# Interface mutations in an antibody Fv designed against a Treponema KTSC domain-containing protein

Target, a KTSC domain-containing protein from Treponema: MTRDEFKVLVEVRRSFDFNLLGKTWMLNVERTSDGGTEILFGEQYSVPEHYENFTHLMADARVGNKFLREALTDIQ

Starting Fv: VH: DVQLQESGPSLVKPSQTLSLTCSVTGDSITSDFWSWIRKFPGNRLEYMGYVYDDEDTYYNPSLKSRISITRDTSKNQYYLDLNSVTTEDTATYYCANLGGYYWGQGTLVTVSA VL: DIVLTQSPATLSVTPGNSVSLSCRASQSIKEDLHWYQQKSHESPRLLIKFASTLESGIPSRFSGSGSGTDFTLSINSVETEDFGMYFCQQQNYLYFTFGGGTKLEIK

Predicted starting complex, target first:
Amino acid sequence: MTRDEFKVLVEVRRSFDFNLLGKTWMLNVERTSDGGTEILFGEQYSVPEHYENFTHLMADARVGNKFLREALTDIQ
Amino acid sequence: DVQLQESGPSLVKPSQTLSLTCSVTGDSITSDFWSWIRKFPGNRLEYMGYVYDDEDTYYNPSLKSRISITRDTSKNQYYLDLNSVTTEDTATYYCANLGGYYWGQGTLVTVSA
Amino acid sequence: DIVLTQSPATLSVTPGNSVSLSCRASQSIKEDLHWYQQKSHESPRLLIKFASTLESGIPSRFSGSGSGTDFTLSINSVETEDFGMYFCQQQNYLYFTFGGGTKLEIK
């Protein structure tokens, strides 16, 4: 899927999983203690990493030896 | 197939605004993060910032009050504006994508009275 | 801010010999460390991402290792085309920094 399609998915679903590179990955949008939101992302059954927003997720998030932003076309 | 080309003045006077353009061909600028990096005399590199879309930018804190990075998707270009320049801003300026996979050729900008 | 310290500043080597270049981060950056090469009159070129992942088209004589704060770029059997500047970079959403560079030159 494209970056823009993935952004819509994050904004609309707010909690979902997907298959990528032979693994299952989990994404959750959650509230922070100061009333904002954050994104939790990681491999299923692992401690997720925290990202301030979608731009931070696209900039930094890793799936194996790739950036998530480089692997979006492979999402099943 | 993706190419980046810097353009703009090679000489800027102190206190003026340095303005550069990066022209991107072979991909849409909406598909990636687009960055400015500069190389000082003495070979030190400084990451200046990126634009992801019109509201999602990063600026190096050392430049935060002076820098603006913007884009024009209809021209497939993005821009650097650096305000209130001094001779210490003399450098070769590069445009690049965030991953550092594609770079422009670089353009030398000299700040001199 | 995260400071990347590269050493040595200059490394002289005879072609055919092997070298290691050091990059040290002021705080842990996990594996989020990338290596670039810049030859004279050229733009930087990405060699290695995420400390150890060799980019497509980069010769296998280049390798990277490390995590946390201490990172190494290794060049096995240096060739004459390898001379130039080498930079480490960390990429974090709010903190993007380069090391000071190591100049690799002919002995």
């Amino acid at each position: 899927m494209t970056r823009d399609e993935f952004k819509v998915l994050v904004e609309v679903r707010r909690s979902f999983d997907f298959n990528l590179l032979g693994k299952t990955w989990m994404l959750n949008v959650e509230r922070t203690s100061d009333g904002g939101t954050e994104i939790l992302f990681g491999e299923q059954y692992s401690v997720p990493e925290h990202y301030e927003n979608f731009t931070h997720l696209m900039a930094d998030a890793r799936v194996g030896n790739k950036f998530l932003r480089e692997a979006l076309t492979d999402i099943q | 197939d993706v190419q980046l080309q810097e353009s703009g003045p090679s000489l800027v006077k102190p206190s003026q605004t340095l303005s550069l353009t990066c022209s991107v061909t072979g991909d849409s600028i909406t598909s990636d993060f687009w960055s400015w990096i500069r190389k000082f005399p003495g070979n030190r590199l400084e990451y200046m910032g990126y634009v992801y879309d019109d509201e999602d930018t990063y600026y190096n804190p050392s430049l935060k009050s002076r820098i603006s990075i913007t884009r024009d998707t209809s021209k497939n270009q993005y821009y650097l504006d650096l305000n209130s320049v001094t001779t210490e801003d003399t450098a070769t300026y590069y445009c690049a994508n965030l991953g550092g996979y594609y770079w422009g050729q670089g353009t030398l900008v000299t700040v001199s009275a | 801010d995260i400071v990347l310290t590269q050493s040595p500043a200059t490394l002289s080597v005879t072609p055919g010999n092997s070298v290691s270049l050091s990059c040290r981060a002021s705080q842990s950056i996990k594996e989020d460390l990338h290596w670039y090469q810049q030859k004279s009159h050229e733009s930087p070129r990405l060699l290695i991402k995420f400390a150890s992942t060799l980019e497509s088209g980069i010769p296998s004589r280049f390798s990277g290792s490390g995590s946390g704060t201490d990172f190494t770029l290794s060049i096995n059997s240096v060739e004459t085309e390898d001379f130039g500047m080498y930079f480490c970079q960390q990429q974090n959403y709010l903190y993007f920094t380069f090391g000071g560079g190591t100049k690799l030159e002919i002995k």

The site combines helical residues (Arg3, Asp4, Lys7, most of Phe54 to Asp60, Arg69 and Glu70) with Glu49 on a strand and the loop residues Glu52, Asn53, Arg62 and Asn65 to Phe67. Target residues have no prefix, whereas H: and L: mark the binder's heavy and light chains, each numbered sequentially.

None of these binders has been made or assayed, and all structures and binding effects are computed. Each variant is built on and compared with the template, the best design up to that point.

## Aromatic contacts and the surrounding loops

The first variant carries L:Y93R. In the starting Fv, L:Tyr93 of CDR-L3 lies against Glu52, Thr55 and His56, hydrogen-bonds to Asn53 and makes a backbone hydrogen bond with Asp60. The variant is predicted to bind much more weakly and is discarded. No reliable binding mode emerges, so the arginine's contacts are unknown. A flexible, charged side chain probably cannot replace the flat ring against this surface.

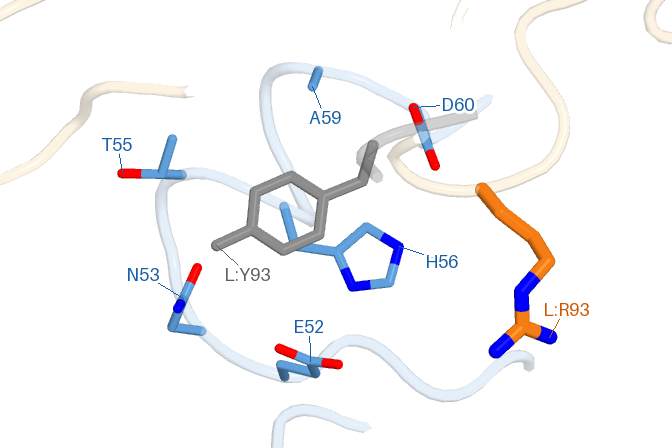
L:Y93R overlaid on the template's pose near Asn53, Thr55, His56 and Asp60, with the old side chain gray, the new one orange and target residues blue. In every panel, a dashed line is a polar contact in that particular model; the text goes by what most predictions agree on, which may be fewer bonds.

H:F33H + L:H34Y alters a ring in each chain. H:Phe33 of CDR-H1 rests on Thr55, Met58, Ala59 and Arg69, while L:His34 of CDR-L1 meets Phe67. Predicted affinity falls sharply, and the template stands. The complex cannot be placed with confidence. Histidine may be too polar for Met58 and Ala59, or tyrosine too large beside Phe67, but the two effects are not separated.

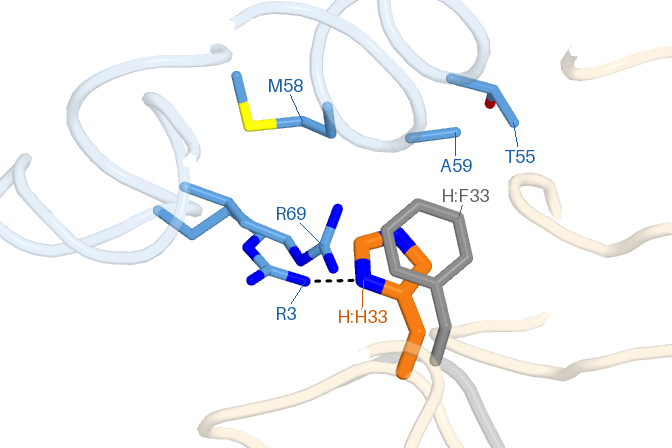
H:F33H with Thr55, Met58, Ala59 and Arg69.

In H:F33R + H:L98G + L:F50D, the same phenylalanine changes along with H:Leu98 of CDR-H3, which grazes Arg69, and L:Phe50 of CDR-L2, which covers Arg62, Asn65, Lys66 and Phe67. The combination is computed to be highly unfavorable and is dropped. Its docking is uncertain. Replacing two rings with charges and deleting the leucine side chain plausibly removes too much nonpolar surface.

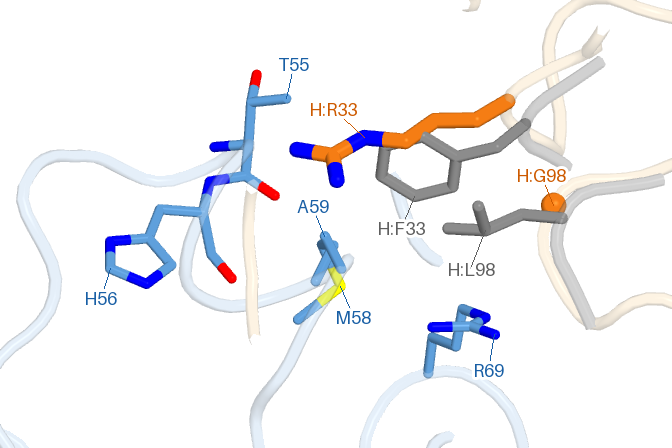
H:F33R + H:L98G overlaid on the template's pose beside Thr55, Met58, Ala59 and Arg69.

H:D32F + L:E31P removes two acids. H:Asp32 of CDR-H1 has no persistent partner on the target, whereas L:Glu31 of CDR-L1 forms a salt bridge with Arg62. Predicted affinity is far lower, so the starting Fv remains the template. No dependable contacts can be assigned. Proline cannot pair with Arg62 and may distort its loop, although the added phenylalanine could also be responsible.

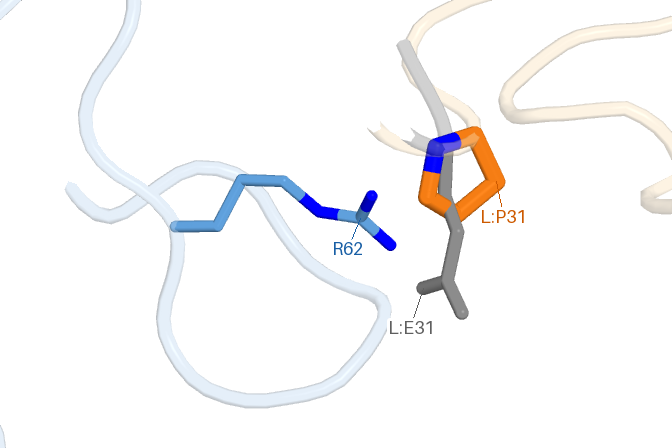
L:E31P beside Arg62.

## The target's N-terminal end and the Asn65 loop

H:S31Y + H:L98M + L:F96V changes residues with little hold on the target. H:Ser31 of CDR-H1 and L:Phe96 of CDR-L3 make no consistent contact, and H:Leu98 only brushes Arg69. The variant is predicted to bind more tightly and becomes the template.

The new H:Tyr31 lies against Arg3 and Asp4, while H:Met98 remains marginal and L:Val96 still lacks a steady partner. Elsewhere, H:Asp32 gains a salt bridge with Arg69, L:Tyr93 reaches Ala59, and H:Asp53 loses its salt bridge with Lys7. Extension of the interface by the tyrosine is a reasonable explanation, but no variant isolates it.

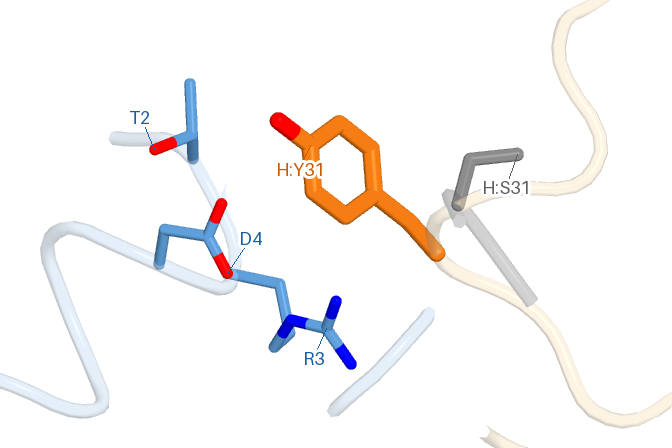
H:S31Y with Thr2, Arg3 and Asp4.

L:F50N + L:Y93F replaces the ring that spans the loop from Arg62 to Phe67 and removes the hydroxyl of L:Tyr93, the residue that hydrogen-bonds to Asn53. The pair is predicted to destabilize the complex severely and is not retained. Without a trustworthy structure, the cause could be lost loop coverage, a lost hydrogen bond or both.

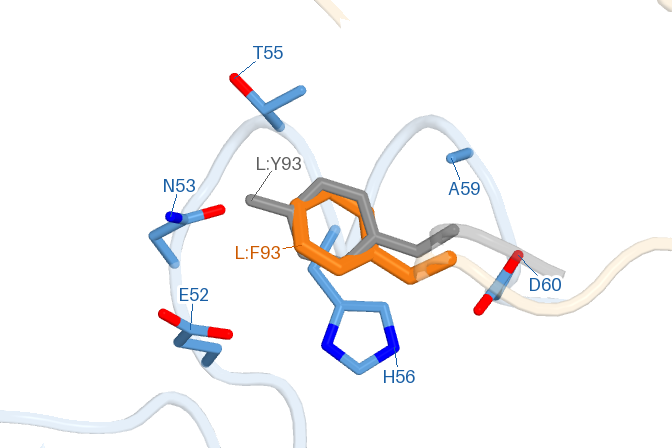
L:Y93F with Asn53, Thr55, His56 and Asp60.

L:T53V exchanges a hydroxyl for a methyl group in CDR-L2, where L:Thr53 sits against Asn65. Predicted affinity rises, and the mutation joins the template. Valine touches the same residue, so the contacts alone do not explain the gain. Because the threonine shows no hydrogen bond to the target, a nonpolar group of similar shape may be easier to bury.

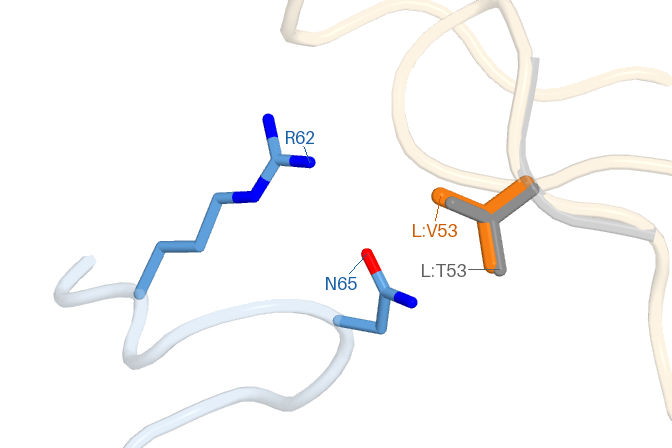
L:T53V near Arg62 and Asn65.

L:V53L then lengthens the side chain that meets Asn65. This mutation is computed to be unfavorable, and valine stays. Leucine still contacts Asn65 and acquires no other partner. The position therefore seems to prefer a compact, beta-branched shape over additional hydrophobic bulk.

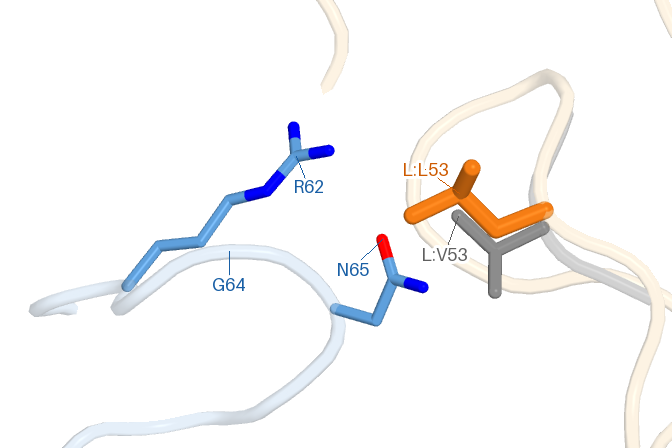
L:V53L near Arg62, Gly64 and Asn65.

## Contacts around Thr55, Arg3 and Arg69

H:F33Y + H:D56S adds a hydroxyl to the ring over Met58 and Ala59 and shortens H:Asp56 of CDR-H2, which touches and hydrogen-bonds to Thr55. Predicted affinity falls steeply, leaving the template unchanged. The bound arrangement is unresolved. There may be no room for the hydroxyl, or serine may fail to hold Thr55.

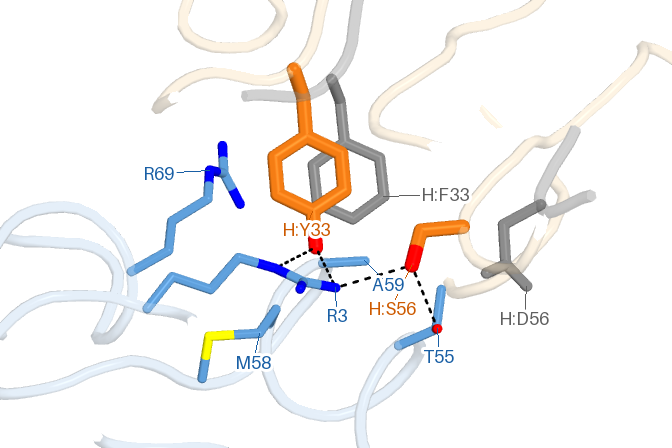
H:F33Y + H:D56S with Thr55, Met58, Ala59 and Arg69.

H:Y31R + H:D32E + L:V53A involves both chains. In the template, H:Tyr31 rests on Arg3 and Asp4 and hydrogen-bonds to the latter, H:Asp32 pairs with Arg69, and L:Val53 meets Asn65. The variant is predicted to bind more weakly and is set aside.

H:Arg31 keeps both neighbors, forming a salt bridge with Asp4 and a backbone hydrogen bond with Arg3. H:Glu32 pairs with Arg3 instead of Arg69, and L:Ala53 still touches Asn65. Hydrogen bonds from H:Tyr52 to Arg3 and from H:Tyr101 to Glu70 disappear, while L:His34 gains contact with Phe67, L:Lys49 a salt bridge with Glu70, and L:Gln91 a hydrogen bond to Arg69. The new charge pairs apparently do not repay the displaced bonds or the smaller side chain at Asn65.

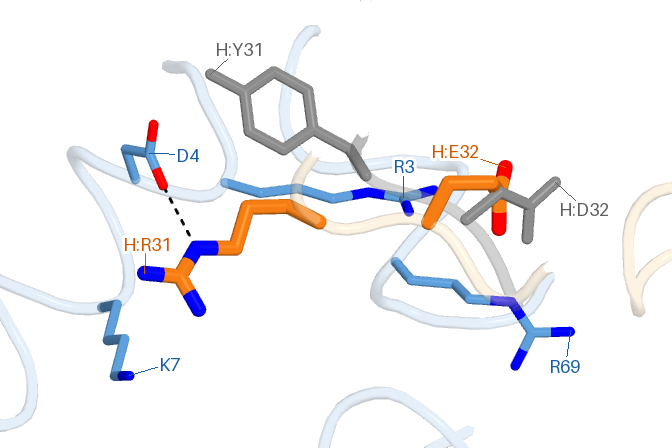
H:Y31R + H:D32E with Arg3, Asp4, Lys7 and Arg69.

H:G99S + L:N92P modifies CDR-H3 and CDR-L3, where H:Gly99 scarcely reaches Arg69 and L:Asn92 skims Asp60. The pair is predicted to stabilize the complex, and both mutations enter the template. H:Ser99 hydrogen-bonds to Arg69 and Glu70, whereas L:Pro92 stays at the fringe of Asp60. The serine's bonds are the likelier source of the gain, though proline might also help by stiffening its loop.

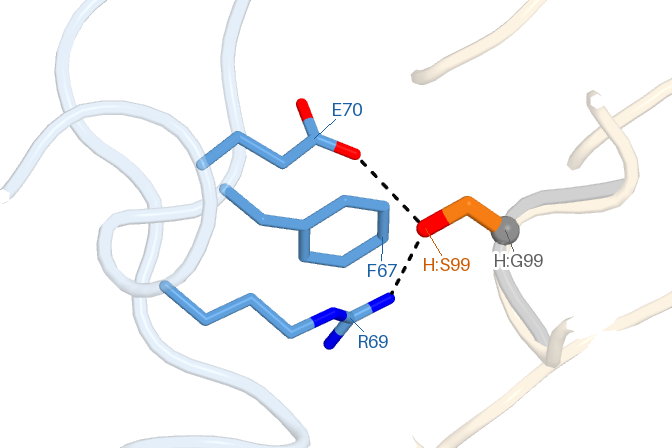
H:G99S with Phe67, Arg69 and Glu70.

## The helix from Phe54 to Asp60

H:F33K changes only the ring lying across Thr55, Met58, Ala59 and Arg69. Predicted affinity is much lower, and phenylalanine is kept. The model offers no credible placement, but lysine presumably fits poorly because it brings a positive charge onto a largely nonpolar patch next to Arg69.

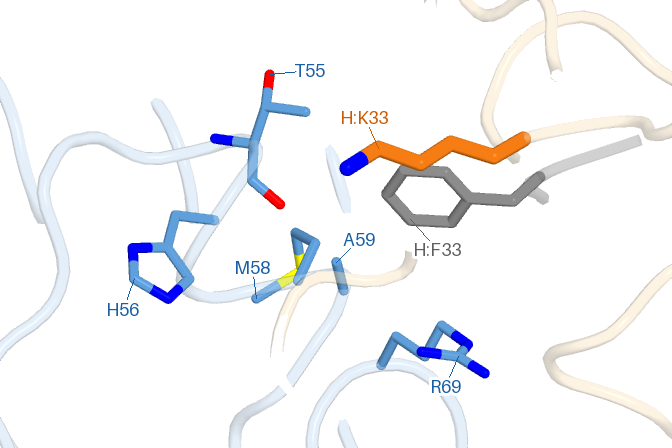
H:F33K overlaid on the template's pose beside Thr55, Met58, Ala59 and Arg69.

H:D32E + H:F33I + L:V53T makes that ring aliphatic, lengthens H:Asp32, now only in glancing contact with Arg69, and restores threonine at Asn65. These mutations are computed to be strongly unfavorable and are not adopted. Their contacts cannot be read reliably. Hydrophobicity without a flat ring may be insufficient, but the variant also reverses an earlier gain and alters the neighboring acid.

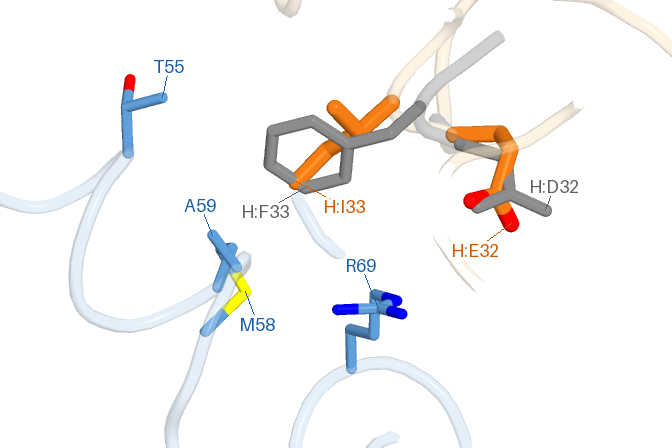
H:F33I + H:D32E with Thr55, Met58, Ala59 and Arg69.

H:Y31L + H:Y52R + L:Y93R replaces three tyrosines. H:Tyr31 engages Arg3 and Asp4; H:Tyr52 of CDR-H2 hydrogen-bonds to Arg3 and leans on Thr55 and Met58; and L:Tyr93 contacts Asn53, Thr55, His56 and Asp60. The variant is predicted to bind far more weakly, so the template holds. No well-defined complex results. Since L:Y93R alone is very damaging in the starting Fv, it could account for the loss without the other two.

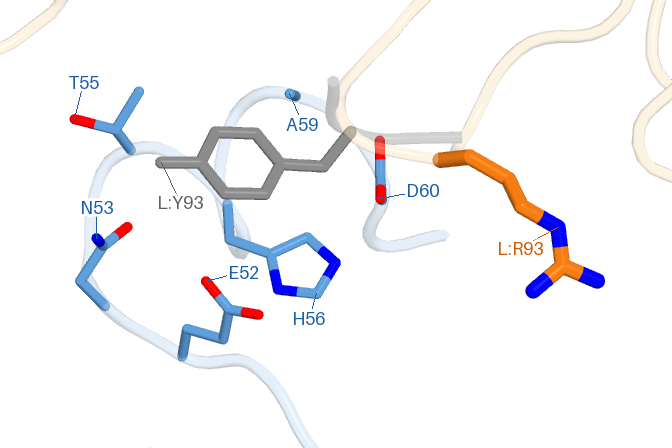
L:Y93R with Asn53, Thr55, His56 and Asp60.

L:S52D + L:P92S changes L:Ser52 of CDR-L2, which has no lasting target contact, and L:Pro92 at the edge of Asp60. Predicted affinity is essentially unchanged, and the template is retained. Neither new residue gains a partner, and the salt bridge between L:Glu31 and Arg62 is lost. This suggests that neither the proline nor that bridge is essential here.

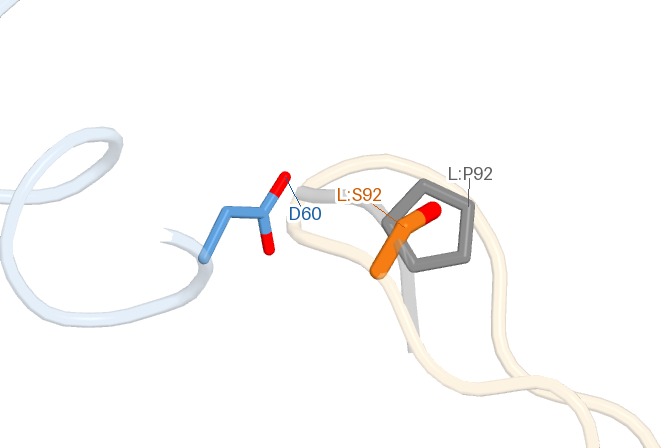
L:P92S beside Asp60.

## The interface as a whole

The best design is H:S31Y + H:L98M + H:G99S + L:T53V + L:N92P + L:F96V, whose predicted affinity is far higher than that of the starting Fv. In its confidently modelled interface, H:Met98 contacts Ala59 and H:Asp53 forms salt bridges with Arg3 and Lys7.

Final Fv: VH: DVQLQESGPSLVKPSQTLSLTCSVTGDSITYDFWSWIRKFPGNRLEYMGYVYDDEDTYYNPSLKSRISITRDTSKNQYYLDLNSVTTEDTATYYCANMSGYYWGQGTLVTVSA VL: DIVLTQSPATLSVTPGNSVSLSCRASQSIKEDLHWYQQKSHESPRLLIKFASVLESGIPSRFSGSGSGTDFTLSINSVETEDFGMYFCQQQPYLYVTFGGGTKLEIK

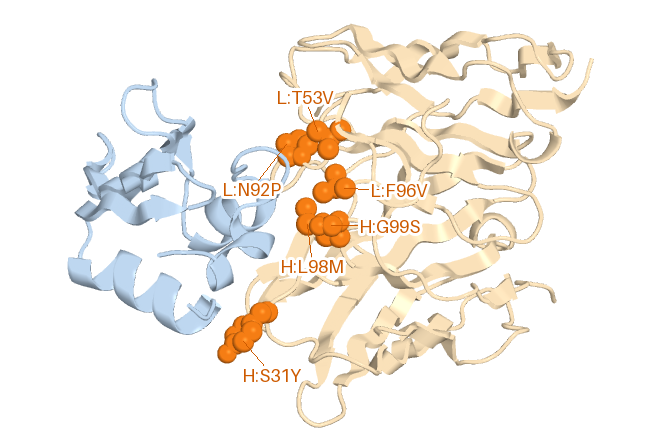
The final complex, with the target pale blue, the binder pale orange and side chains that differ from the start as orange spheres.

The predictions favor an interface carried by aromatic residues. The clearest cases are H:Phe33 over Met58 and Ala59 and L:Tyr93 beside Asn53 and His56. L:Phe50 on the Asn65 loop and H:Tyr52 on Thr55 and Met58 also appear worth keeping, although they are varied only in combinations.

Around this core, the predictions favor a compact, nonpolar L:Val53 against Asn65. With less certain individual credit, they also favor the large ring of H:Tyr31 at Arg3 and Asp4 and the small hydroxyl side chain of H:Ser99 at Arg69 and Glu70. Either proline or serine seems acceptable at L:92. They disfavor positive charges in place of the core rings, leucine at L:53, and trading established contacts for new salt bridges.